The target was a Pseudomonas glyoxalase/bleomycin resistance protein/dioxygenase: MSIKAIPEDFHTVTVYLGVHDGNAAIDFYKRAFNAREEFRLDRPDGRVGHAELYIGDTRIMLSEPCDEGALSSPVLTPTADCSHKATVGLHLYVENVDLTYELVTDEEDVVVVSGLKDQFYGDRSFTLCDPFGHLWFISSHKEDVSAEEIKARAQRLFQGHDREL

The starting design was a 91-residue minibinder: GEEEAEKIIEQIKRDYEAVKKQSRYMIEKYPPEKQVRFVKAAARFAKKRMKKYSPRQKEVAKEGLAIIAKMYEEAGNEEAAKILRDVIEEN

Co-folded model of the target and the binder:
């Protein structure tokens, strides 16, 4: 009877998202990120008390805010205005960032924060705020760039450019 | 060179395998209108990438698109199938 302190199905750190509409969020992550629902606990009214999804190899959690009962949760929901001032961003690698971009820019209430482009460190990426206020940095890896070359490229950018905001 | 060109071919195959998997999910879970919306997004992706492909790379992409178009045709969504066939004809 061996109980593992860190369950095999989890990485040591697991993201836990607060969302205003758990059913809509699960549906969105399935459409946009090919999420797979692994586990859920429903409230009596059918709203999501707790849910766990896989996006690729990574298990994530989500819940609706709840002040009442056994399923009460301190999880905060981000502002609905899709602020660029999020305190946490979720980085997601996908097989084809160009396809993901086309899929999500058609979704209602998605805000593209930064457009699709090739980054100096070898990824092609864009940034969005999802309908639930969460910030996602979505990338596909295009080029293996050594840590030394990344640092060199970064130094040239800092020395040679004013960044526009 | 030839190694770089073959990497692009393999990426094209992965791209359309991804679209195929998502298409299967869309057909299973969503009404035809939402299927069309997804296919329009896939078509925009395909058109943008086709502009950069060699003739051989286009042929691989067209093979992928043809399979997916047939999926929608067999599901009874002729509008979605036509969108994908049009991308094939235009390129």
């Amino acid at each position: 009877m061996s109980i593992k302190a860190i369950p095999e199905d989890f990485h040591t750190v697991t993201v836990y998202l607060g969302v205003h509409d758990g059913n809509a969020a699960i549906d969105f992550y399935k459409r946009a990120f090919n999420a797979r629902e692994e586990f859920r606990l429903d409230r009596p009214d059918g709203r999501v008390g707790h849910a766990e999804l896989y996006i690729g190899d990574t298990r994530i959690m989500l819940s609706e805010p709840c002040d009442e009962g056994a399923l009460s949760s301190p999880v905060l929901t981000p502002t609905a205005d899709c602020s660029h001032k999020a305190t946490v961003g979720l980085h997601l690698y996908v097989e084809n960032v160009d396809l993901t971009y086309e899929l999500v820019t058609d979704e209602e209430d998605v805000v593209v924060v930064s457009g699709l482009k090739d980054q100096f460190y070898g990824d092609r990426s864009f940034t969005l705020c999802d309908p639930f206020g969460h910030l996602w940095f979505i990338s596909s890896h295009k080029e293996d760039v050594s840590a030394e070359e990344i640092k060199a490229r970064a130094q040239r950018l800092f020395q040679g450019h004013d960044r526009e905001l | 060179g030839e190694e770089e060109a073959e990497k692009i071919i393999e990426q094209i195959k992965r791209d359309y395998e991804a679209v195929k998997k998502q298409s299967r999910y869309m057909i299973e879970k969503y009404p035809p209108e939402k299927q069309v919306r997804f296919v329009k997004a896939a078509a925009r992706f395909a058109k943008k990438r086709m502009k950069k492909y060699s003739p051989r790379q286009k042929e691989v992409a067209k093979e992928g698109l043809a399979i997916i178009a047939k999926m929608y045709e067999e599901a009874g969504n002729e509008e979605a199938a036509k969108i994908l066939r049009d991308v094939i004809e235009e390129n």

The site centred on a target helix where Leu99 and Leu103 lay among the acidic Asp98, Glu102 and Asp106. From binder helix 2, Phe38 rested on target Leu103, Ala41 on Glu102 and Leu103, and Phe45 on Asn96, Asp98 and Leu99. Binder Arg44, Lys48 and Arg49 formed salt bridges with the acids, while Asp15 in helix 1 hydrogen-bonded to target Asn96.

All structures and effects on binding described here were computed, not measured. Each candidate was made from, and compared with, the best design so far, called the parent.

The first candidate changed glutamine 22 to glutamate in helix 1 and gave a predicted loss. The glutamine had only grazed target Arg31 and Asn34. The candidate could not be placed reliably on the target, so its contacts offered no explanation.

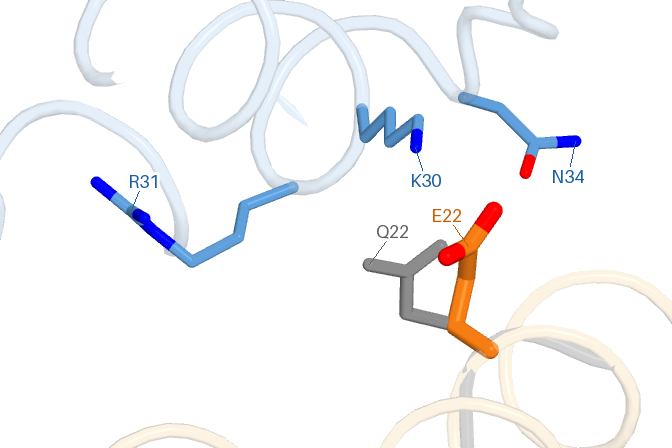
Glutamine 22 (gray) to glutamate (orange), overlaid on the parent's pose, with target Lys30, Arg31 and Asn34 (blue). In every panel, a dashed line is a polar contact in that particular model; the discussion ignores those that don't recur across predictions.

Changing tyrosine 30 to tryptophan, arginine 44 to lysine and arginine 49 to glutamine brought a predicted loss. Binder Tyr30, in a loop, had brushed target Asp27 and Arg31, while Arg44 had paired with target Glu102 and Asp106, and Arg49 with Asp98. No dependable pose emerged. Glutamine cannot form a salt bridge and lysine offers fewer hydrogen bonds than arginine, which may have mattered, but no change was tested alone.

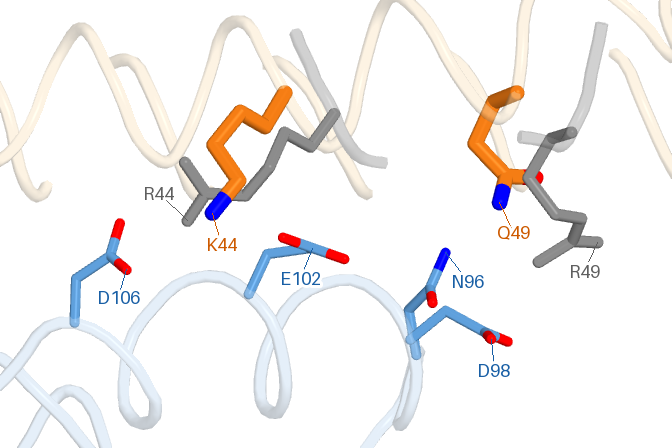
Arginine 44 to lysine and arginine 49 to glutamine, with target Asn96, Asp98, Glu102 and Asp106.

Tyrosine 30 to phenylalanine, phenylalanine 38 to glutamine and alanine 41 to arginine together produced a predicted loss. Binder Phe38 and Ala41 had both covered target Leu103, and polar replacements plausibly suited that leucine poorly, although the new placement was too uncertain to show it.

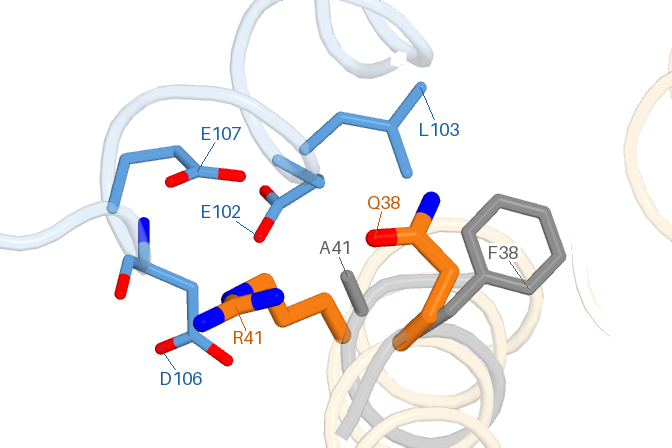
Alanine 41 to arginine and phenylalanine 38 to glutamine, overlaid on the parent's pose, with target Glu102, Leu103, Asp106 and Glu107.

For tyrosine 25 to histidine, in helix 1, the result was a predicted loss. The tyrosine had made only glancing contact with target Lys30, and the candidate had no clear binding position, leaving the cause open.

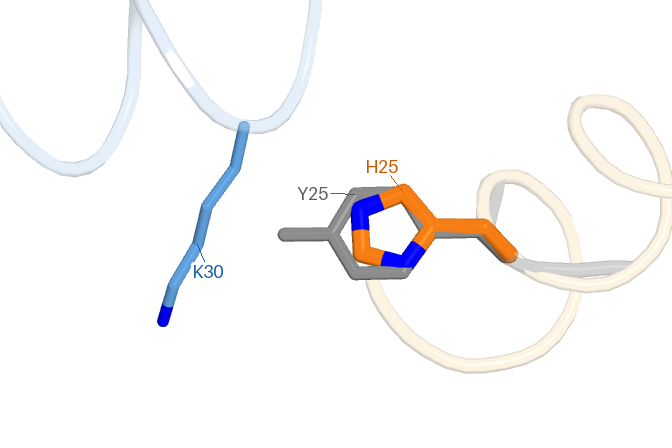
Tyrosine 25 to histidine, overlaid on the parent's pose, with target Lys30.

The next candidate combined tyrosine 30 to phenylalanine, alanine 41 to arginine and glycine 64 to tyrosine, for a predicted loss. Binder Gly64, in helix 3, had no lasting target contact, whereas Ala41 had sat against target Glu102 and Leu103. Added bulk could have disturbed either the fold or the interface, but there was no trustworthy pose to decide between them.

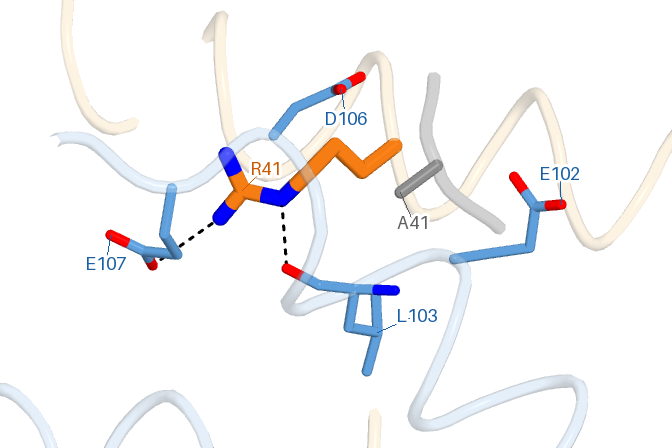
Alanine 41 to arginine, with target Glu102, Leu103, Asp106 and Glu107.

Changing alanine 18 to isoleucine, tyrosine 30 to phenylalanine and lysine 34 to phenylalanine brought a large predicted gain. All three positions had previously made little or no contact. Now binder Ile18 in helix 1 lay against target Glu95 and Asn96, Phe30 in the loop against target Lys30, and Phe34 in helix 2 against target Arg31. Binder Arg37 also gained a salt bridge to target Asp106, and Arg44 and Lys48 added packing against the target's acids.

Long charged side chains have carbon stems that nonpolar groups can cover, so the benefit probably came from a wider packed surface, though no single change could be credited. This candidate became the parent.

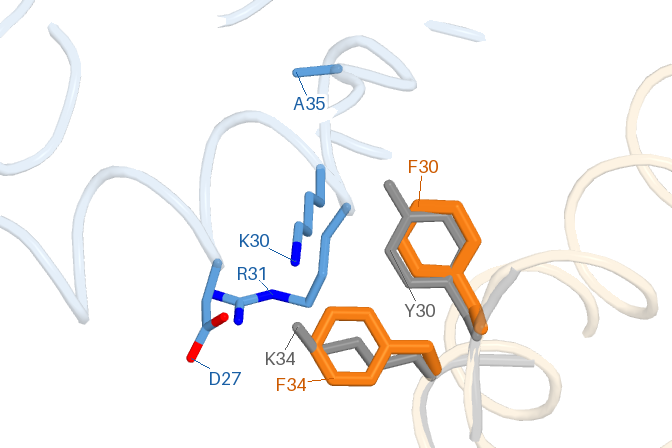
Tyrosine 30 and lysine 34 to phenylalanine, with the old binder overlaid on the new pose beside target Asp27, Lys30, Arg31 and Ala35.

On its own, alanine 41 to arginine caused a large predicted loss. The alanine had fitted against target Glu102 and Leu103, and with arginine no convincing complex was found. A positive charge might seem suited to this acidic helix, but the position apparently lacked room for so long a side chain.

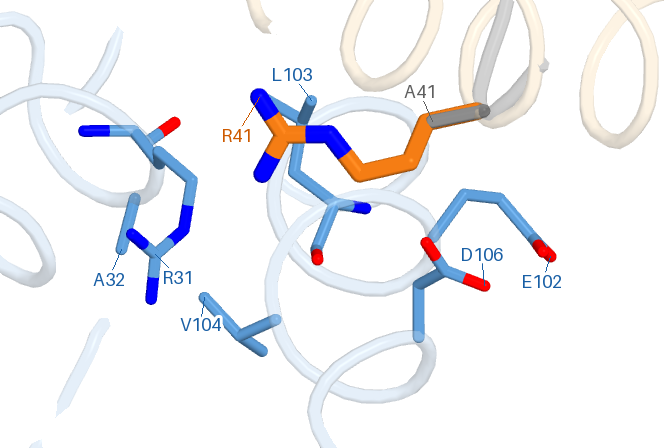
Alanine 41 to arginine, overlaid on the parent's pose, with target residues including Arg31, Glu102, Leu103 and Asp106.

Valine 39 to alanine, in helix 2, yielded a large predicted gain. Neither residue held a contact with the target. Elsewhere, binder Val19 now met target Leu99, Tyr25 hydrogen-bonded to the backbone of target Lys30, and Phe30 reached target Arg31. In exchange, binder Ala41 left target Leu103, and Arg44 gave up its packing and salt bridge with target Asp106. The smaller side chain may have let the binder's helices settle differently, presenting helix 1 better. The change was carried forward in the new parent.

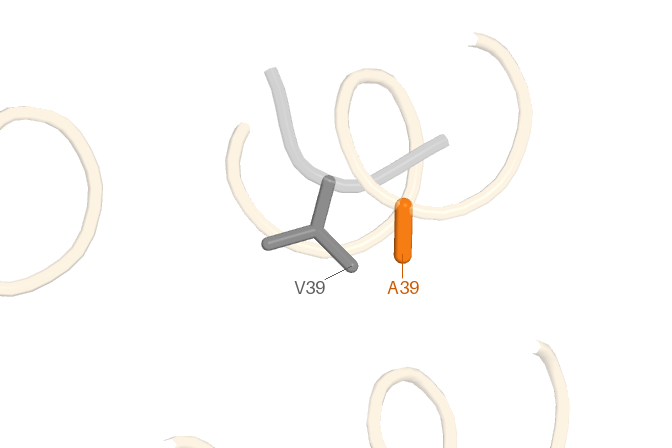
Valine 39 to alanine, with no target residue near enough to draw.

With lysine 51 changed to glutamate, predicted binding stayed about level. This helix 2 position did not engage the target with either charge, and the parent was retained.

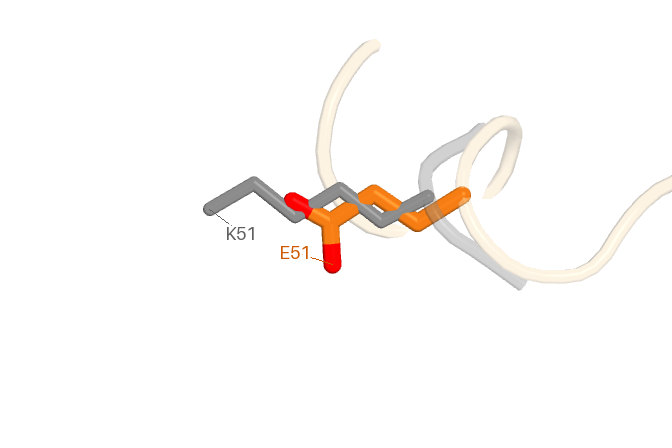
Lysine 51 to glutamate, with no target residue in drawing range.

Tyrosine 25 to histidine, made in this parent, led to a predicted loss. The tyrosine had bonded to the backbone of target Lys30 and leaned on Asn34, whereas histidine only skimmed both. The shorter side chain presumably could not match the reach of the tyrosine hydroxyl.

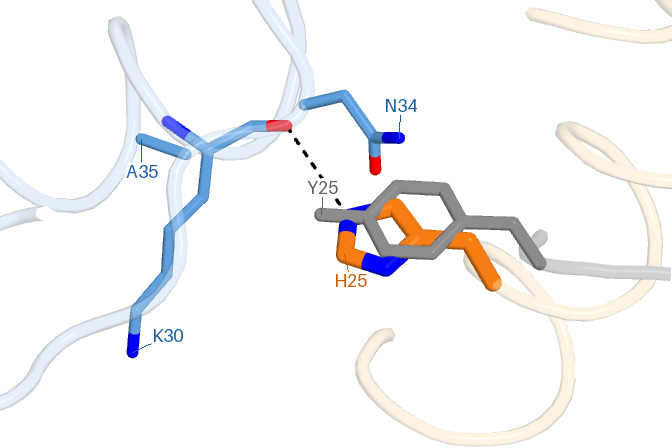
Tyrosine 25 to histidine, with target Lys30, Asn34 and Ala35.

A candidate carrying tyrosine 25 to histidine, proline 32 to lysine and serine 54 to threonine showed a predicted loss. Binder His25 hydrogen-bonded to target Asn34, but this seemed a poor substitute for the tyrosine's backbone bond and packing. Binder positions 32, in helix 2, and 54, in a loop, stayed off the interface.

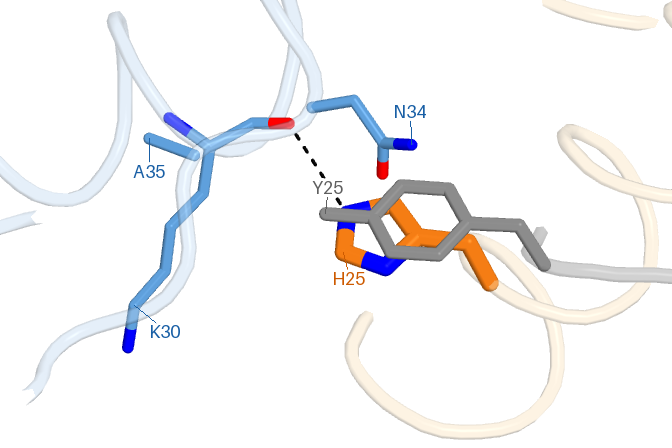
Tyrosine 25 to histidine, beside target Lys30, Asn34 and Ala35.

Glycine 1 to serine, tyrosine 25 to histidine and alanine 42 to valine amounted to a large predicted loss. The binder's first residue remained out of contact, His25 kept none of the tyrosine's interactions, and position 42 in helix 2 still only grazed target Leu99. Binder Val19 also came off Leu99, and Gln22 lost the hydrogen bond it made to target Asn34 in the parent, suggesting a broad loosening of helix 1.

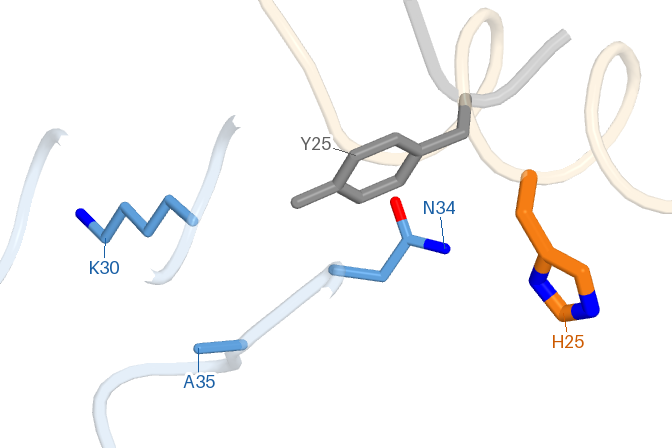
Tyrosine 25 to histidine, shown with target Lys30, Asn34 and Ala35.

Alanine 42 to valine alone registered a predicted loss. Its own light contact with target Leu99 persisted, but binder Val19 lost its packing there, and Gln22 and Tyr25 lost their hydrogen bonds. New contacts from binder Phe38 and Ala41 to target Leu103 did not compensate. The branched valine may have acted as a wedge, shifting helix 1 away from the target.

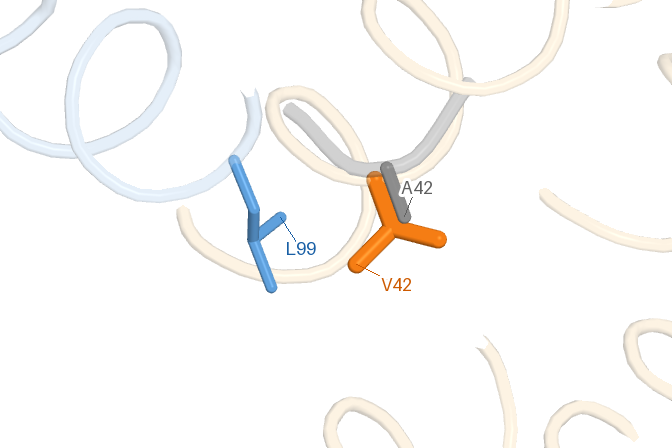
Alanine 42 to valine, with target Leu99.

Changing lysine 82 to glutamate made essentially no predicted difference, and the parent stayed. Neither side chain reached the target from helix 4. Binder Ala41 regained target Leu103, as it had in several losing candidates, so that contact appeared to be a poor guide to the outcome.

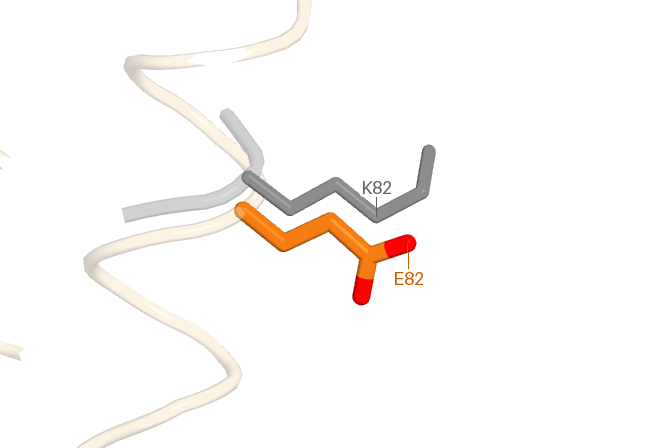
Lysine 82 to glutamate, with no target residue close enough to show.

When tyrosine 25 to histidine came with serine 54 to threonine and lysine 82 to glutamate, a predicted loss followed. Binder His25 had no stable hold on target Lys30 or Asn34, and the other two positions made no contact before or after. The missing tyrosine was the likeliest cause, given the effect of replacing it alone.

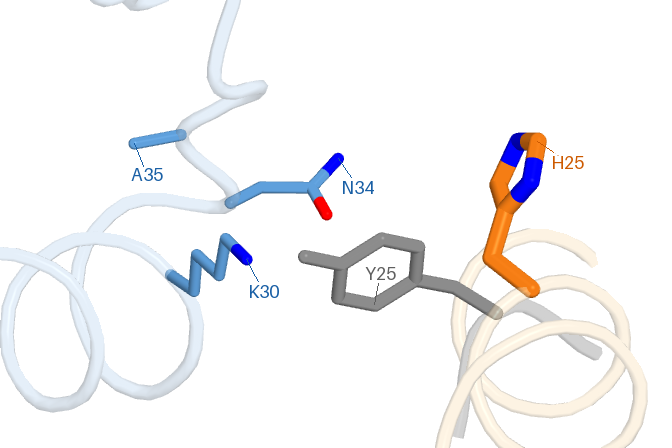
Tyrosine 25 to histidine, near target Lys30, Asn34 and Ala35.

Combining tyrosine 25 to histidine, alanine 42 to valine and glutamine 57 to asparagine resulted in a large predicted loss. Binder His25 packed against and hydrogen-bonded to target Asn34 but missed the Lys30 backbone. Binder Val42 still skimmed target Leu99, and position 57 in helix 3 remained uninvolved. As in every candidate with Val42, binder Val19 and Gln22 lost their contacts. The costs at positions 25 and 42 probably accumulated, although the third change was not isolated.

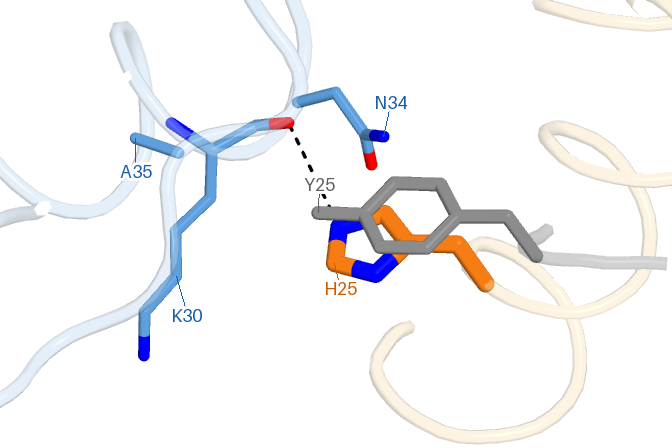
Tyrosine 25 to histidine, alongside target Lys30, Asn34 and Ala35.

Glutamine 22 to glutamate, made in this parent, gave a large predicted loss. The hydrogen bond to target Asn34 dwindled to a marginal contact, and binder Tyr25 lost its bond to the backbone of target Lys30. Glutamate has nearly the same shape but is charged and cannot donate a hydrogen bond, which suggested that the neutral amide mattered.

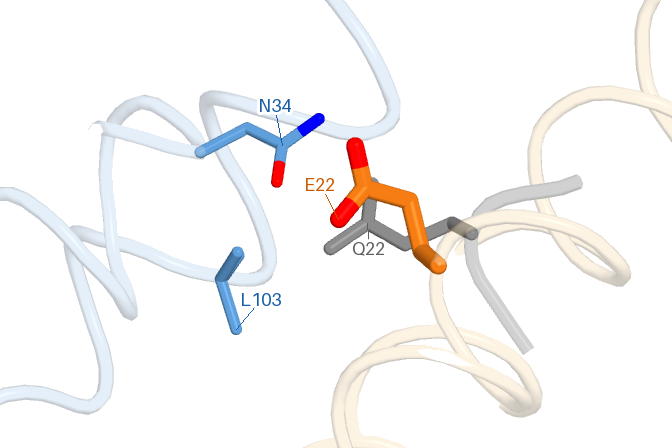
Glutamine 22 to glutamate, with target Asn34 and Leu103.

The best design carried alanine 18 to isoleucine, tyrosine 30 to phenylalanine, lysine 34 to phenylalanine and valine 39 to alanine. It showed a large predicted gain over the start, and its interface was modelled with confidence.

Its sequence was: GEEEAEKIIEQIKRDYEIVKKQSRYMIEKFPPEFQVRFAKAAARFAKKRMKKYSPRQKEVAKEGLAIIAKMYEEAGNEEAAKILRDVIEEN

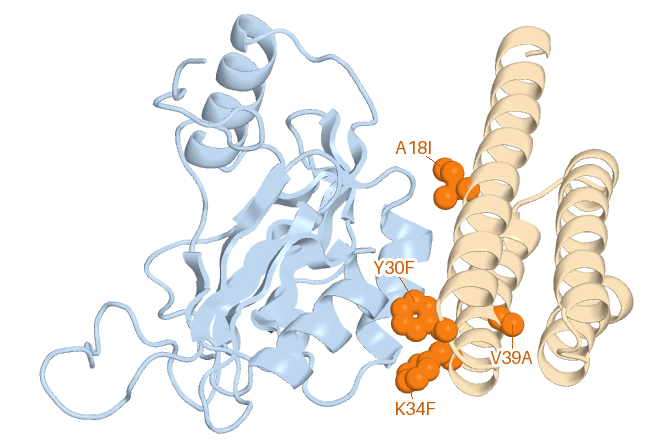
The final complex, with the target pale blue, the binder pale orange and side chains that differ from the start as orange spheres.

Against this target, the predictions favored a nonpolar centre edged with positive charge. Binder Val19, Phe38 and Phe45 covered target Leu99, while Arg44 and Lys48 paired with target Glu102, and Arg49 with target Asp98, though none of these was changed alone. They also favored nonpolar packing farther out, introduced as a group: binder Ile18 on target Glu95 and Asn96, and binder Phe30 and Phe34 over target Lys30 and Arg31. Helix 1 supplied hydrogen bonds from Asp15 to target Asn96, from a neutral Gln22 to target Asn34, and from the long Tyr25 to the backbone of target Lys30.

Small side chains were preferred at binder positions 39, 41 and 42, where alanine outperformed each larger residue examined. The predictions argued against bulk at those positions, glutamate at 22 and histidine at 25, while reversing the charge at 51 or 82, away from the interface, offered no appreciable benefit.